Engineer: The target is a DUF2147 domain-containing protein from Flavobacteriaceae, possibly just one domain of it.

Target sequence: MKKSIILFLCLVFTGMNFHAQTVFGKWKTINDETGISHSIVEIYKDKETGEVKGKLVRMLKEEMQDKLCTLCEGDRKNEPLEGLLIMEGLEKQDSEYVGGVVMDPKTGKEYKCKIWVDEDNPDQLKVRGYMAFLYRTQVWERHK

Starting minibinder sequence: SMFEAILRYFLREVKRRSGGLMDEEDIQKEALREAYRYLKRVGTPAALRMAEMARYAYTSLYGN

The two are predicted to dock like this:
């Protein structure tokens, strides 16, 4: 009798922190061909609008930190890469955030997108970009 | 659109030929390549415009 109750409580307490993983926070972008991370993106809820957004907060190569988005269009044209808004319009639908747009600052191209945290690995963010009904999914890694 | 219809045809054909052995993104990648080649062979002005749409999609999603 003594062995089942006390040990069970200790294990439950230790495991309680596994459920707190969300899309919000800082993520390392990963080139899925090379495995190399080039930037850090912060996904957050805009306090003024309530909209879910993604901002490029760091270029990991020092020589890129002063670069501008020369291929961006509109208000982002020639803005610094660091601080650039690259993801917006995401809305929660069940366990996913859908209906957003992500922009690749390397090309200035925009894609409809959805994002979600991997069911089995809470440190992996799935970022799916669409062109019409075609898509590609990238995996970004949580940055502490 | 006609481009979307052609692309859906190749998606179905690549998926069928793969026998479940290709993941969905690899199926899309190959379908774009086959659609491009088909449209280049057809060679009419409309087909060539659609071939460029296939190239643009391939480069945008999977490029270089």
């Amino acid at each position: 009798m003594k062995k089942s109750i006390i040990l069970f409580l200790c294990l439950v307490f230790t495991g309680m922190n596994f459920h707190a993983q969300t899309v919000f926070g800082k993520w390392k972008t990963i080139n899925d061909e090379t495995g190399i991370s080039h930037s850090i993106v912060e996904i957050y809820k805009d306090k003024e609008t309530g909209e879910v957004k993604g901002k490029l907060v760091r270029m990991l190569k020092e020589e890129m930190q002063d670069k501008l988005c020369t291929l961006c269009e509109g208000d982002r044209k020639n803005e610094p890469l660091e601080g650039l808004l690259i993801m917006e319009g995401l809305e929660k639908q069940d366990s996913e955030y859908v209906g957003g747009v992500v922009m690749d600052p390397k090309t200035g191209k925009e894609y409809k997108c959805k994002i979600w945290v991997d069911e089995d690995n809470p440190d992996q963010l799935k970022v799916r970009g669409y062109m019409a009904f075609l898509y590609r999914t990238q995996v970004w890694e949580r940055h502490k | 659109s006609m481009f979307e219809a052609i692309l859906r045809y190749f998606l179905r054909e690549v998926k069928r030929r793969s026998g479940g052995l290709m993941d969905e993104e690899d199926i899309q990648k190959e379908a774009l390549r086959e659609a491009y080649r088909y449209l280049k062979r057809v060679g009419t002005p409309a087909a060539l415009r659609m071939a460029e749409m296939a190239r643009y999609a391939y480069t945008s999603l999977y490029g270089n």

Analyst: Every structure and outcome here comes from computational prediction, and none has been confirmed by experiment.

Engineer: The first candidate is A57Y, in the binder's third helix. How does it fare?

Analyst: It ranks better and becomes the working design. The small alanine only grazes target M131 and L134, whereas tyrosine reaches far enough to rest against A132 and L134. The gain probably comes from covering more of that nonpolar surface.

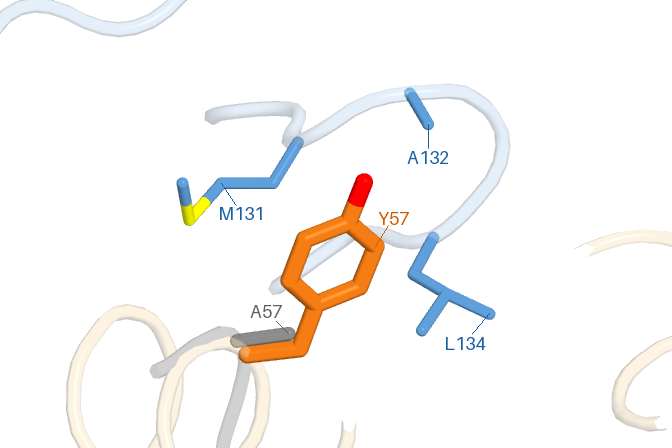
A57Y beside target M131, A132 and L134, with the old side chain in gray, the new one in orange and target residues in blue. Each close-up shows one of several predicted models, with close polar atoms joined by dashes; the text counts only contacts that most of the models share.

Engineer: What about Y56F, next door?

Analyst: The ranking is about the same, so Y56 stays. Tyrosine lies against target K109 and M131, while phenylalanine, lacking the hydroxyl, keeps only M131. The hydroxyl and the lysine contact appear to add little.

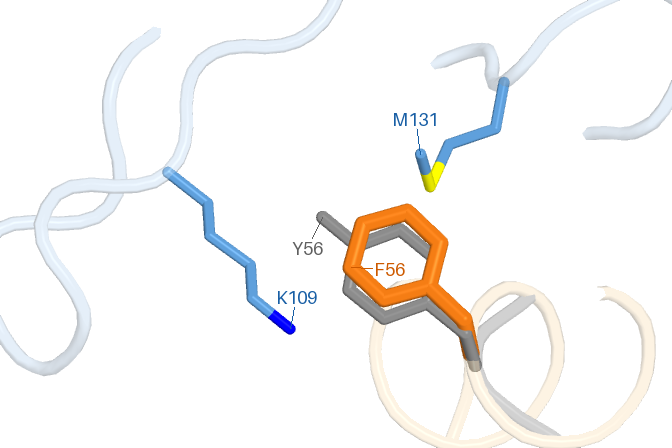
Y56F with target K109 and M131.

Engineer: And L7I in the first helix, together with Y57I?

Analyst: This pair ranks better, and both are carried forward. Binder I7 touches target F133 and L134, just as leucine did. I57 trades the tyrosine's contacts with A132 and L134 for one with M131. A compact hydrophobic side chain may fit well there, but either substitution could be responsible.

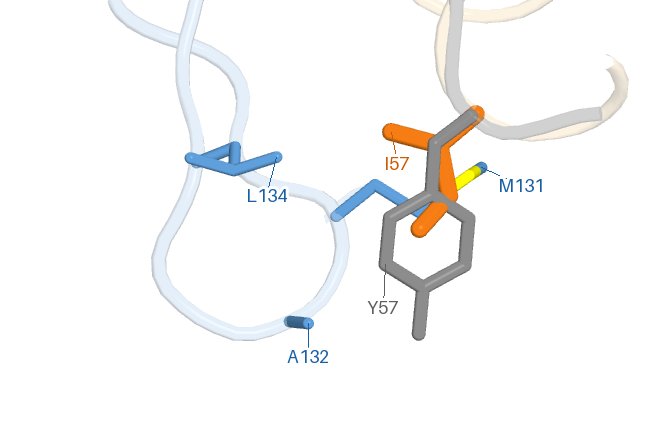
Y57I with target M131, A132 and L134.

Engineer: How do L61F and Y62R do, at the end of the third helix?

Analyst: They rank worse. Binder L61 nestles among target Y111, M131, L134 and Y135, and its backbone hydrogen-bonds to R136. Phenylalanine keeps Y111 but shifts toward another patch, including V102, V127 and G129. R62 gives up the tyrosine's hydrogen bond to the target's Y135 backbone and gains a backbone bond with target D32. It also puts positive charge near target R136, as binder K29 now does. Both the shifted fit and repulsion may contribute.

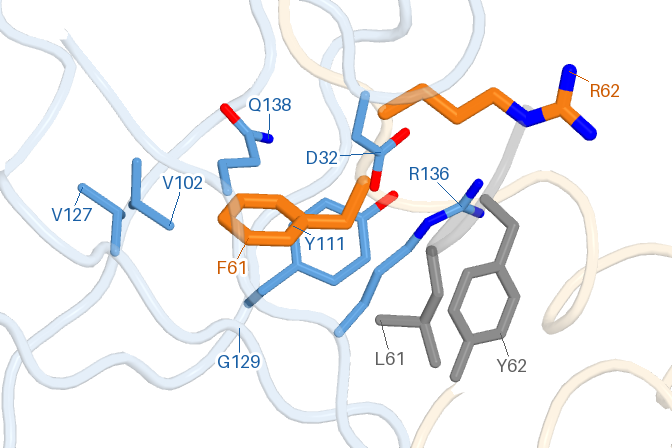
L61F and Y62R, with the old binder overlaid on the new pose, among target D32, V102, Y111, V127, G129, R136 and Q138.

Engineer: Suppose we take E4Q in the first helix and L32N in the second.

Analyst: That candidate ranks worse. Binder Q4 still touches target F133 and N32 still touches L134, but binder Y62 loses its bond to the Y135 backbone. A polar asparagine is plausibly a poorer partner for L134 than leucine, though its effect cannot be separated from that of E4Q.

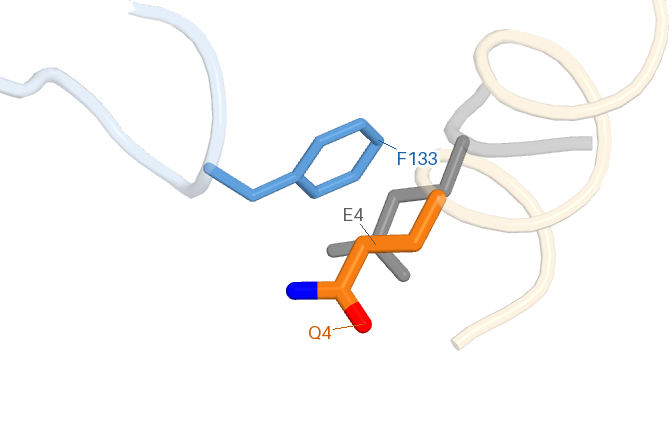
E4Q beside target F133.

Engineer: What happens with E25D, in the second helix, plus L61H?

Analyst: The design ranks far worse. Binder E25 lies along target Y135, R136 and T137, hydrogen-bonding to both the side chain and backbone of T137. The shorter aspartate loses all of this and sits near the like charge of target D32. H61 keeps many of leucine's contacts and bonds to the L134 backbone, but brings a polar ring into largely nonpolar surroundings. Binder Y62 also loses its hydrogen bond.

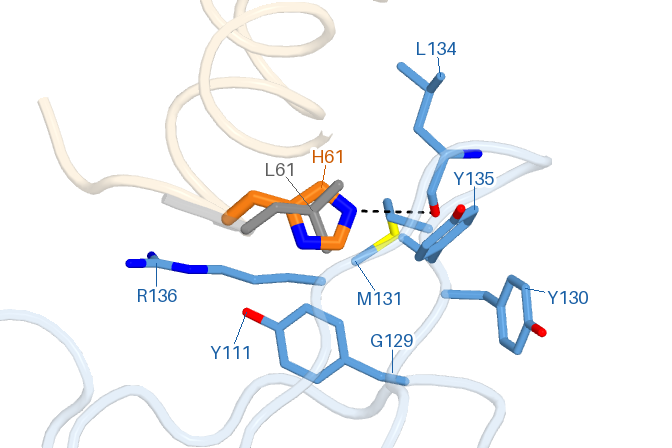
L61H among target Y111, G129, Y130, M131, L134, Y135 and R136.

Engineer: And R8Y, in the first helix, with L61V?

Analyst: Together they rank far worse. Binder R8 rests against target F133, which tyrosine hardly reaches. Valine keeps M131, Y135 and the backbone bond to R136, but loses Y111 and L134. Binder E25 also stops packing against Y135 and T137. The contact seems to thin in several places at once.

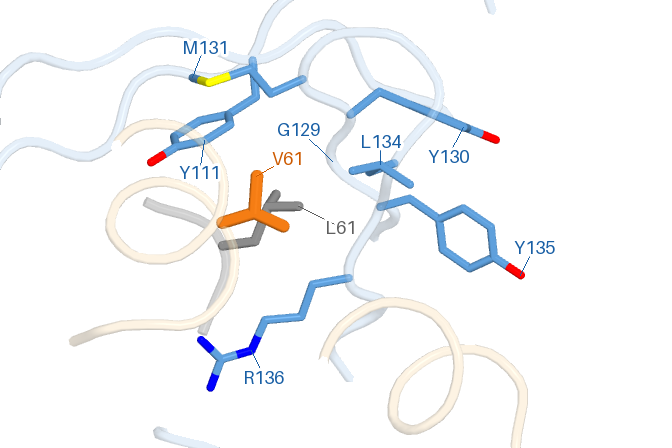
L61V among target Y111, G129, Y130, M131, L134, Y135 and R136.

Engineer: What does E25V do alone?

Analyst: It ranks worse. Valine makes no lasting contact with the target, so the packing along Y135, R136 and T137 disappears, as do the hydrogen bonds to T137. With nothing else substituted, this suggests that glutamate's reach and carboxylate matter.

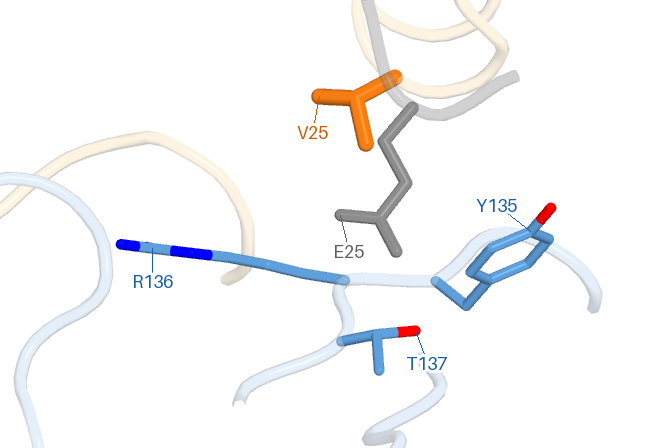
E25V with target Y135, R136 and T137.

Engineer: How about Y56D and S60D, both in the third helix?

Analyst: The result ranks far worse. Binder D60 forms a salt bridge with target K109, but lacks the serine's backbone hydrogen bond to Y111. D56 loses the ring's contacts with K109 and M131. Binder I57 also leaves M131, and L61 leaves Y111. The salt bridge apparently cannot pay for so much lost packing.

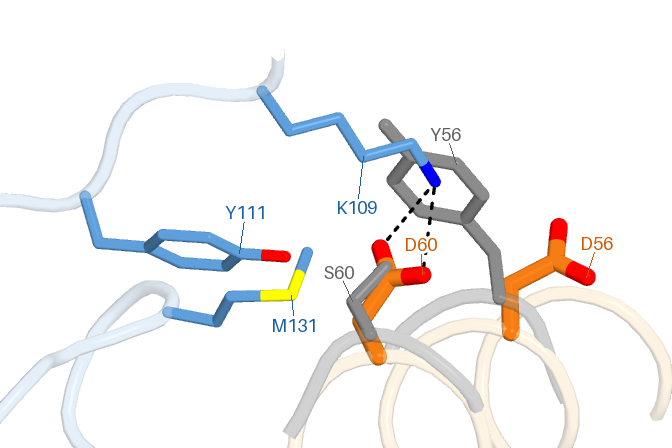
S60D and Y56D with target K109, Y111 and M131.

Engineer: And E25L combined with Y56W?

Analyst: That ranks worse. Tryptophan preserves the tyrosine's contacts with target K109 and M131, while leucine touches only R136 and cannot hydrogen-bond to T137. Binder position 25 is the likelier cause, although the larger ring could play a part.

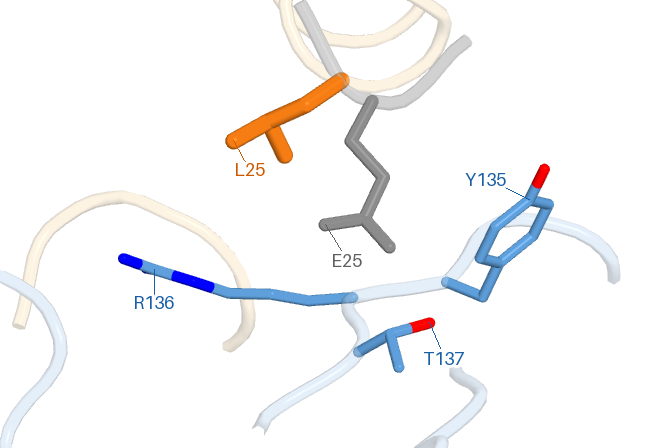
E25L with target Y135, R136 and T137.

Engineer: What comes of L21E, in the loop before the second helix, and I27A within that helix?

Analyst: This candidate ranks better and becomes the working design. Neither position steadily touches the target before or after, and binder L11 actually eases away from target F133. The contacts do not explain the gain, which might involve how the binder's own helices settle.

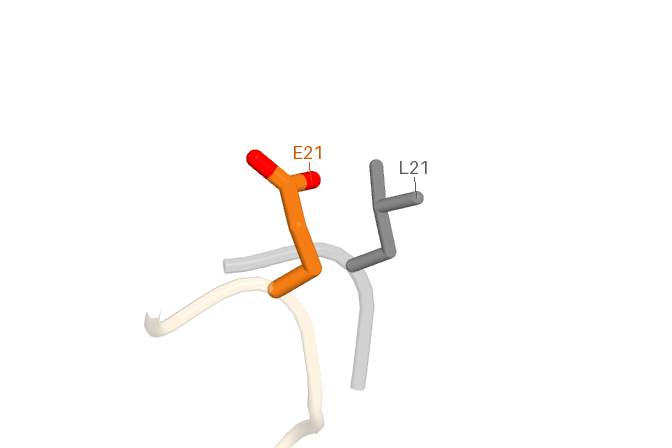
L21E, with no target residue close enough to be drawn.

Engineer: What about N64R, at the binder's C-terminus?

Analyst: It ranks about level and is not kept. Neither asparagine nor arginine holds a contact with the target, which fits the lack of effect.

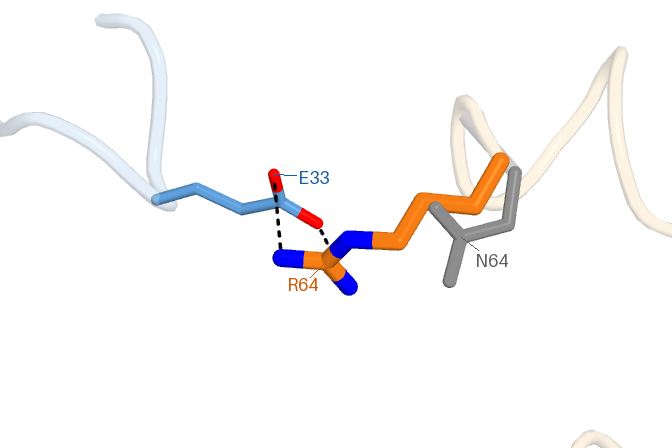
N64R with target E33.

Engineer: And N64R together with E24D, in the second helix?

Analyst: The ranking hardly moves, so the working design stands. Binder E24 only brushes target Y135, while D24 hydrogen-bonds to it, and R64 again has no steady partner. A bond at the rim may gain little over bonding to water.

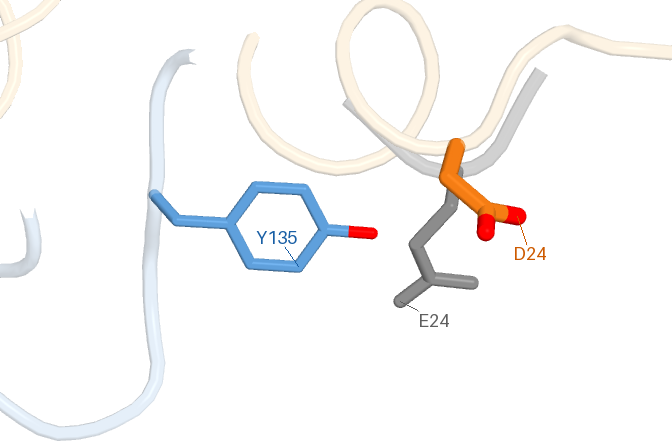
E24D beside target Y135.

Engineer: How does E25I compare?

Analyst: It ranks worse. Isoleucine touches target Y135 but loses R136 and T137, including the hydrogen bonds. As with valine, a hydrophobic side chain seems unable to replace glutamate's polar contacts.

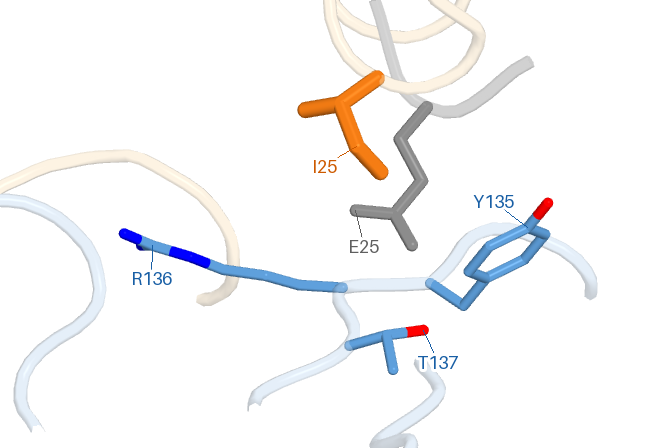
E25I with target Y135, R136 and T137.

Engineer: What about two tryptophans, L11W in the first helix and Y62W?

Analyst: The pair ranks worse. Binder W11 gains packing against target F133 and L134, where leucine only skimmed F133. W62 stays against R136 but loses the tyrosine's bond to the Y135 backbone. That loss may outweigh the added packing, or the extra bulk may itself be costly.

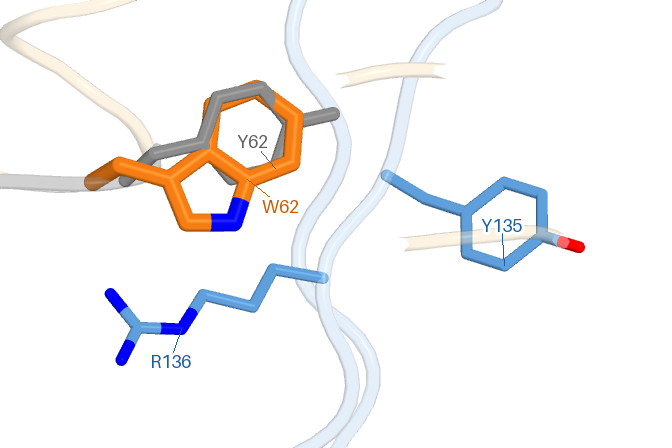
Y62W with target Y135 and R136.

Engineer: And E24D by itself?

Analyst: It ranks much the same, and E24 stays. This time aspartate merely brushes target Y135, as glutamate does. The hydrogen bond seen alongside N64R therefore looks unreliable.

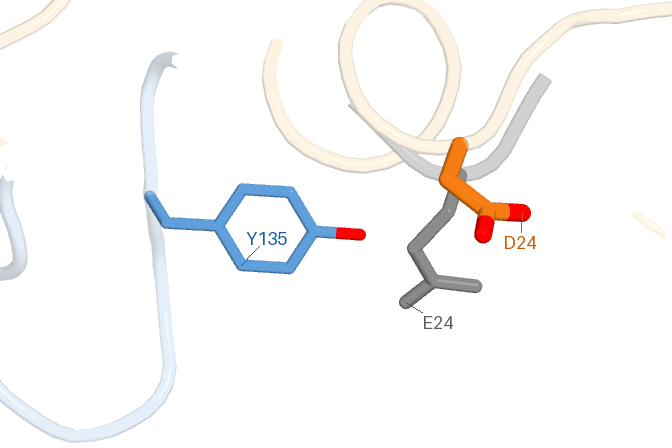
E24D on its own, with target Y135.

Engineer: What do E25K and Y62N do together?

Analyst: They rank far worse. Binder K25 finds a salt bridge with target E33, but gives up the bonds to T137 and brings positive charge close to R136. N62 scarcely reaches R136 and loses the bond to the Y135 backbone, while binder Q28 stops packing against Y135. Much of the predicted hold on this target strand is gone.

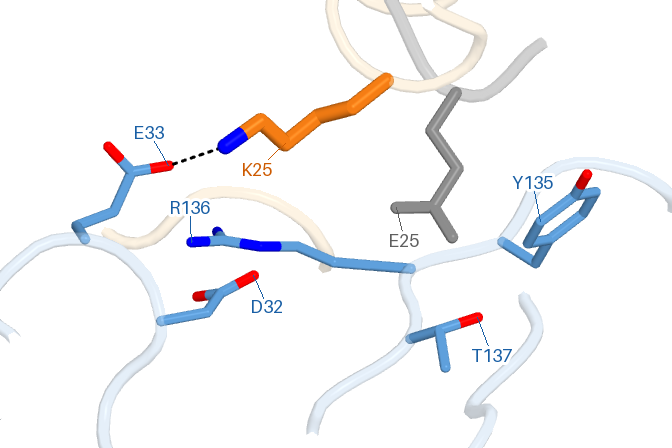
E25K with target D32, E33, Y135, R136 and T137.

Engineer: How about Y56E with G63L, in the binder's tail?

Analyst: That combination ranks worse. Glutamate makes no steady contact where tyrosine lay against target K109 and M131, echoing aspartate at this position. Binder position 63 stays clear of the target either way, but its neighbor Y62 loses its hydrogen bond. Losing the ring or the glycine's flexibility could explain the drop.

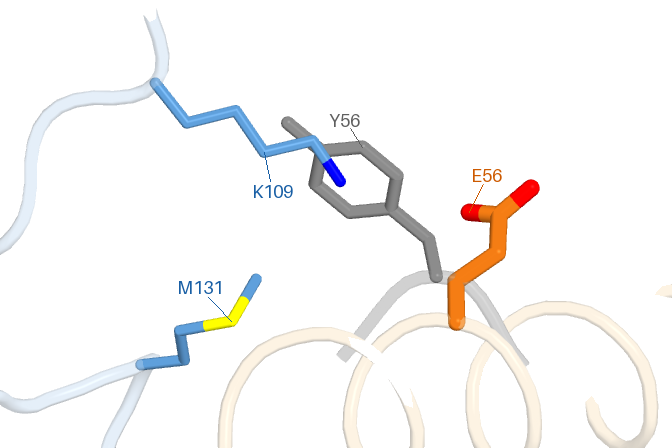
Y56E with target K109 and M131.

Engineer: And E25Y with L61I?

Analyst: This candidate ranks worse. Binder Y25 touches only target R136, without the bonds to T137. I61 keeps most of leucine's contacts and adds packing on R136, but misses Y111. Binder Y62 loses its contacts with both Y135 and R136, so the cost may be shared among several sites.

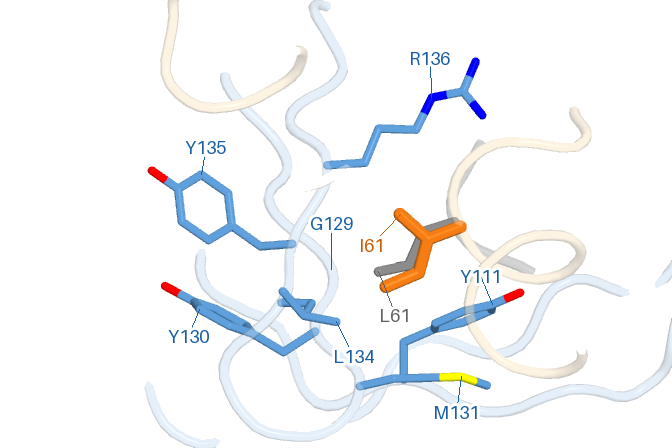
L61I among target Y111, G129, Y130, M131, L134, Y135 and R136.

Engineer: Which design comes out best overall?

Analyst: The working design carrying L7I, L21E, I27A and A57I. It ranks far better than the start, and its interface is predicted with confidence.

Final sequence: SMFEAIIRYFLREVKRRSGGEMDEEDAQKEALREAYRYLKRVGTPAALRMAEMARYIYTSLYGN

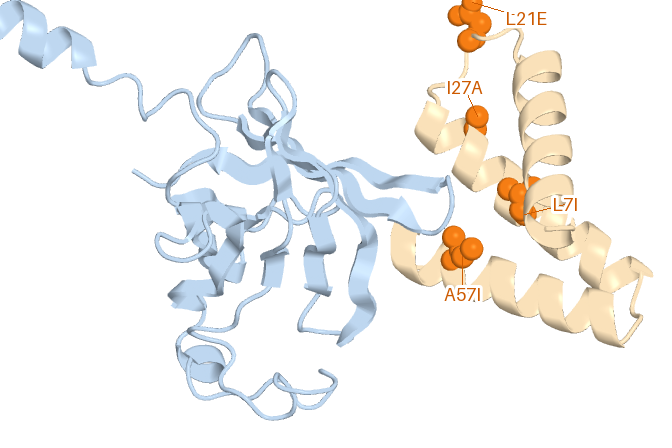
The whole final complex, with the target in pale blue, the binder in pale orange and side chains that differ from the start as orange spheres.

Engineer: So what does this target want from a binder?

Analyst: The predictions favor nonpolar cover over target M131 through Y135, with hydrogen bonds along the strand from Y135 to T137. Binder I7, L32, I57 and L61 supply that cover, with E4 and R8 also resting against target F133. Position 57 does better with more bulk than alanine. Leucine looks best at 61, although its replacements all come paired with other substitutions.

For the hydrogen bonds, the clearest preference is glutamate at binder position 25, reaching target T137: every candidate replacing it ranks worse. Binder Q28 and Y62 bond to the target's Y135 backbone, and S60 to K109 and Y111. Position 56 appears to want an aromatic ring against M131, with tyrosine and phenylalanine about equal. Positions 24 and 64 tolerate the changes tried, and E21 with A27 helps without touching the target.

The predictions argue against positive charge near target R136, acidic side chains at binder position 56, and trading established packing or hydrogen bonds for a new salt bridge.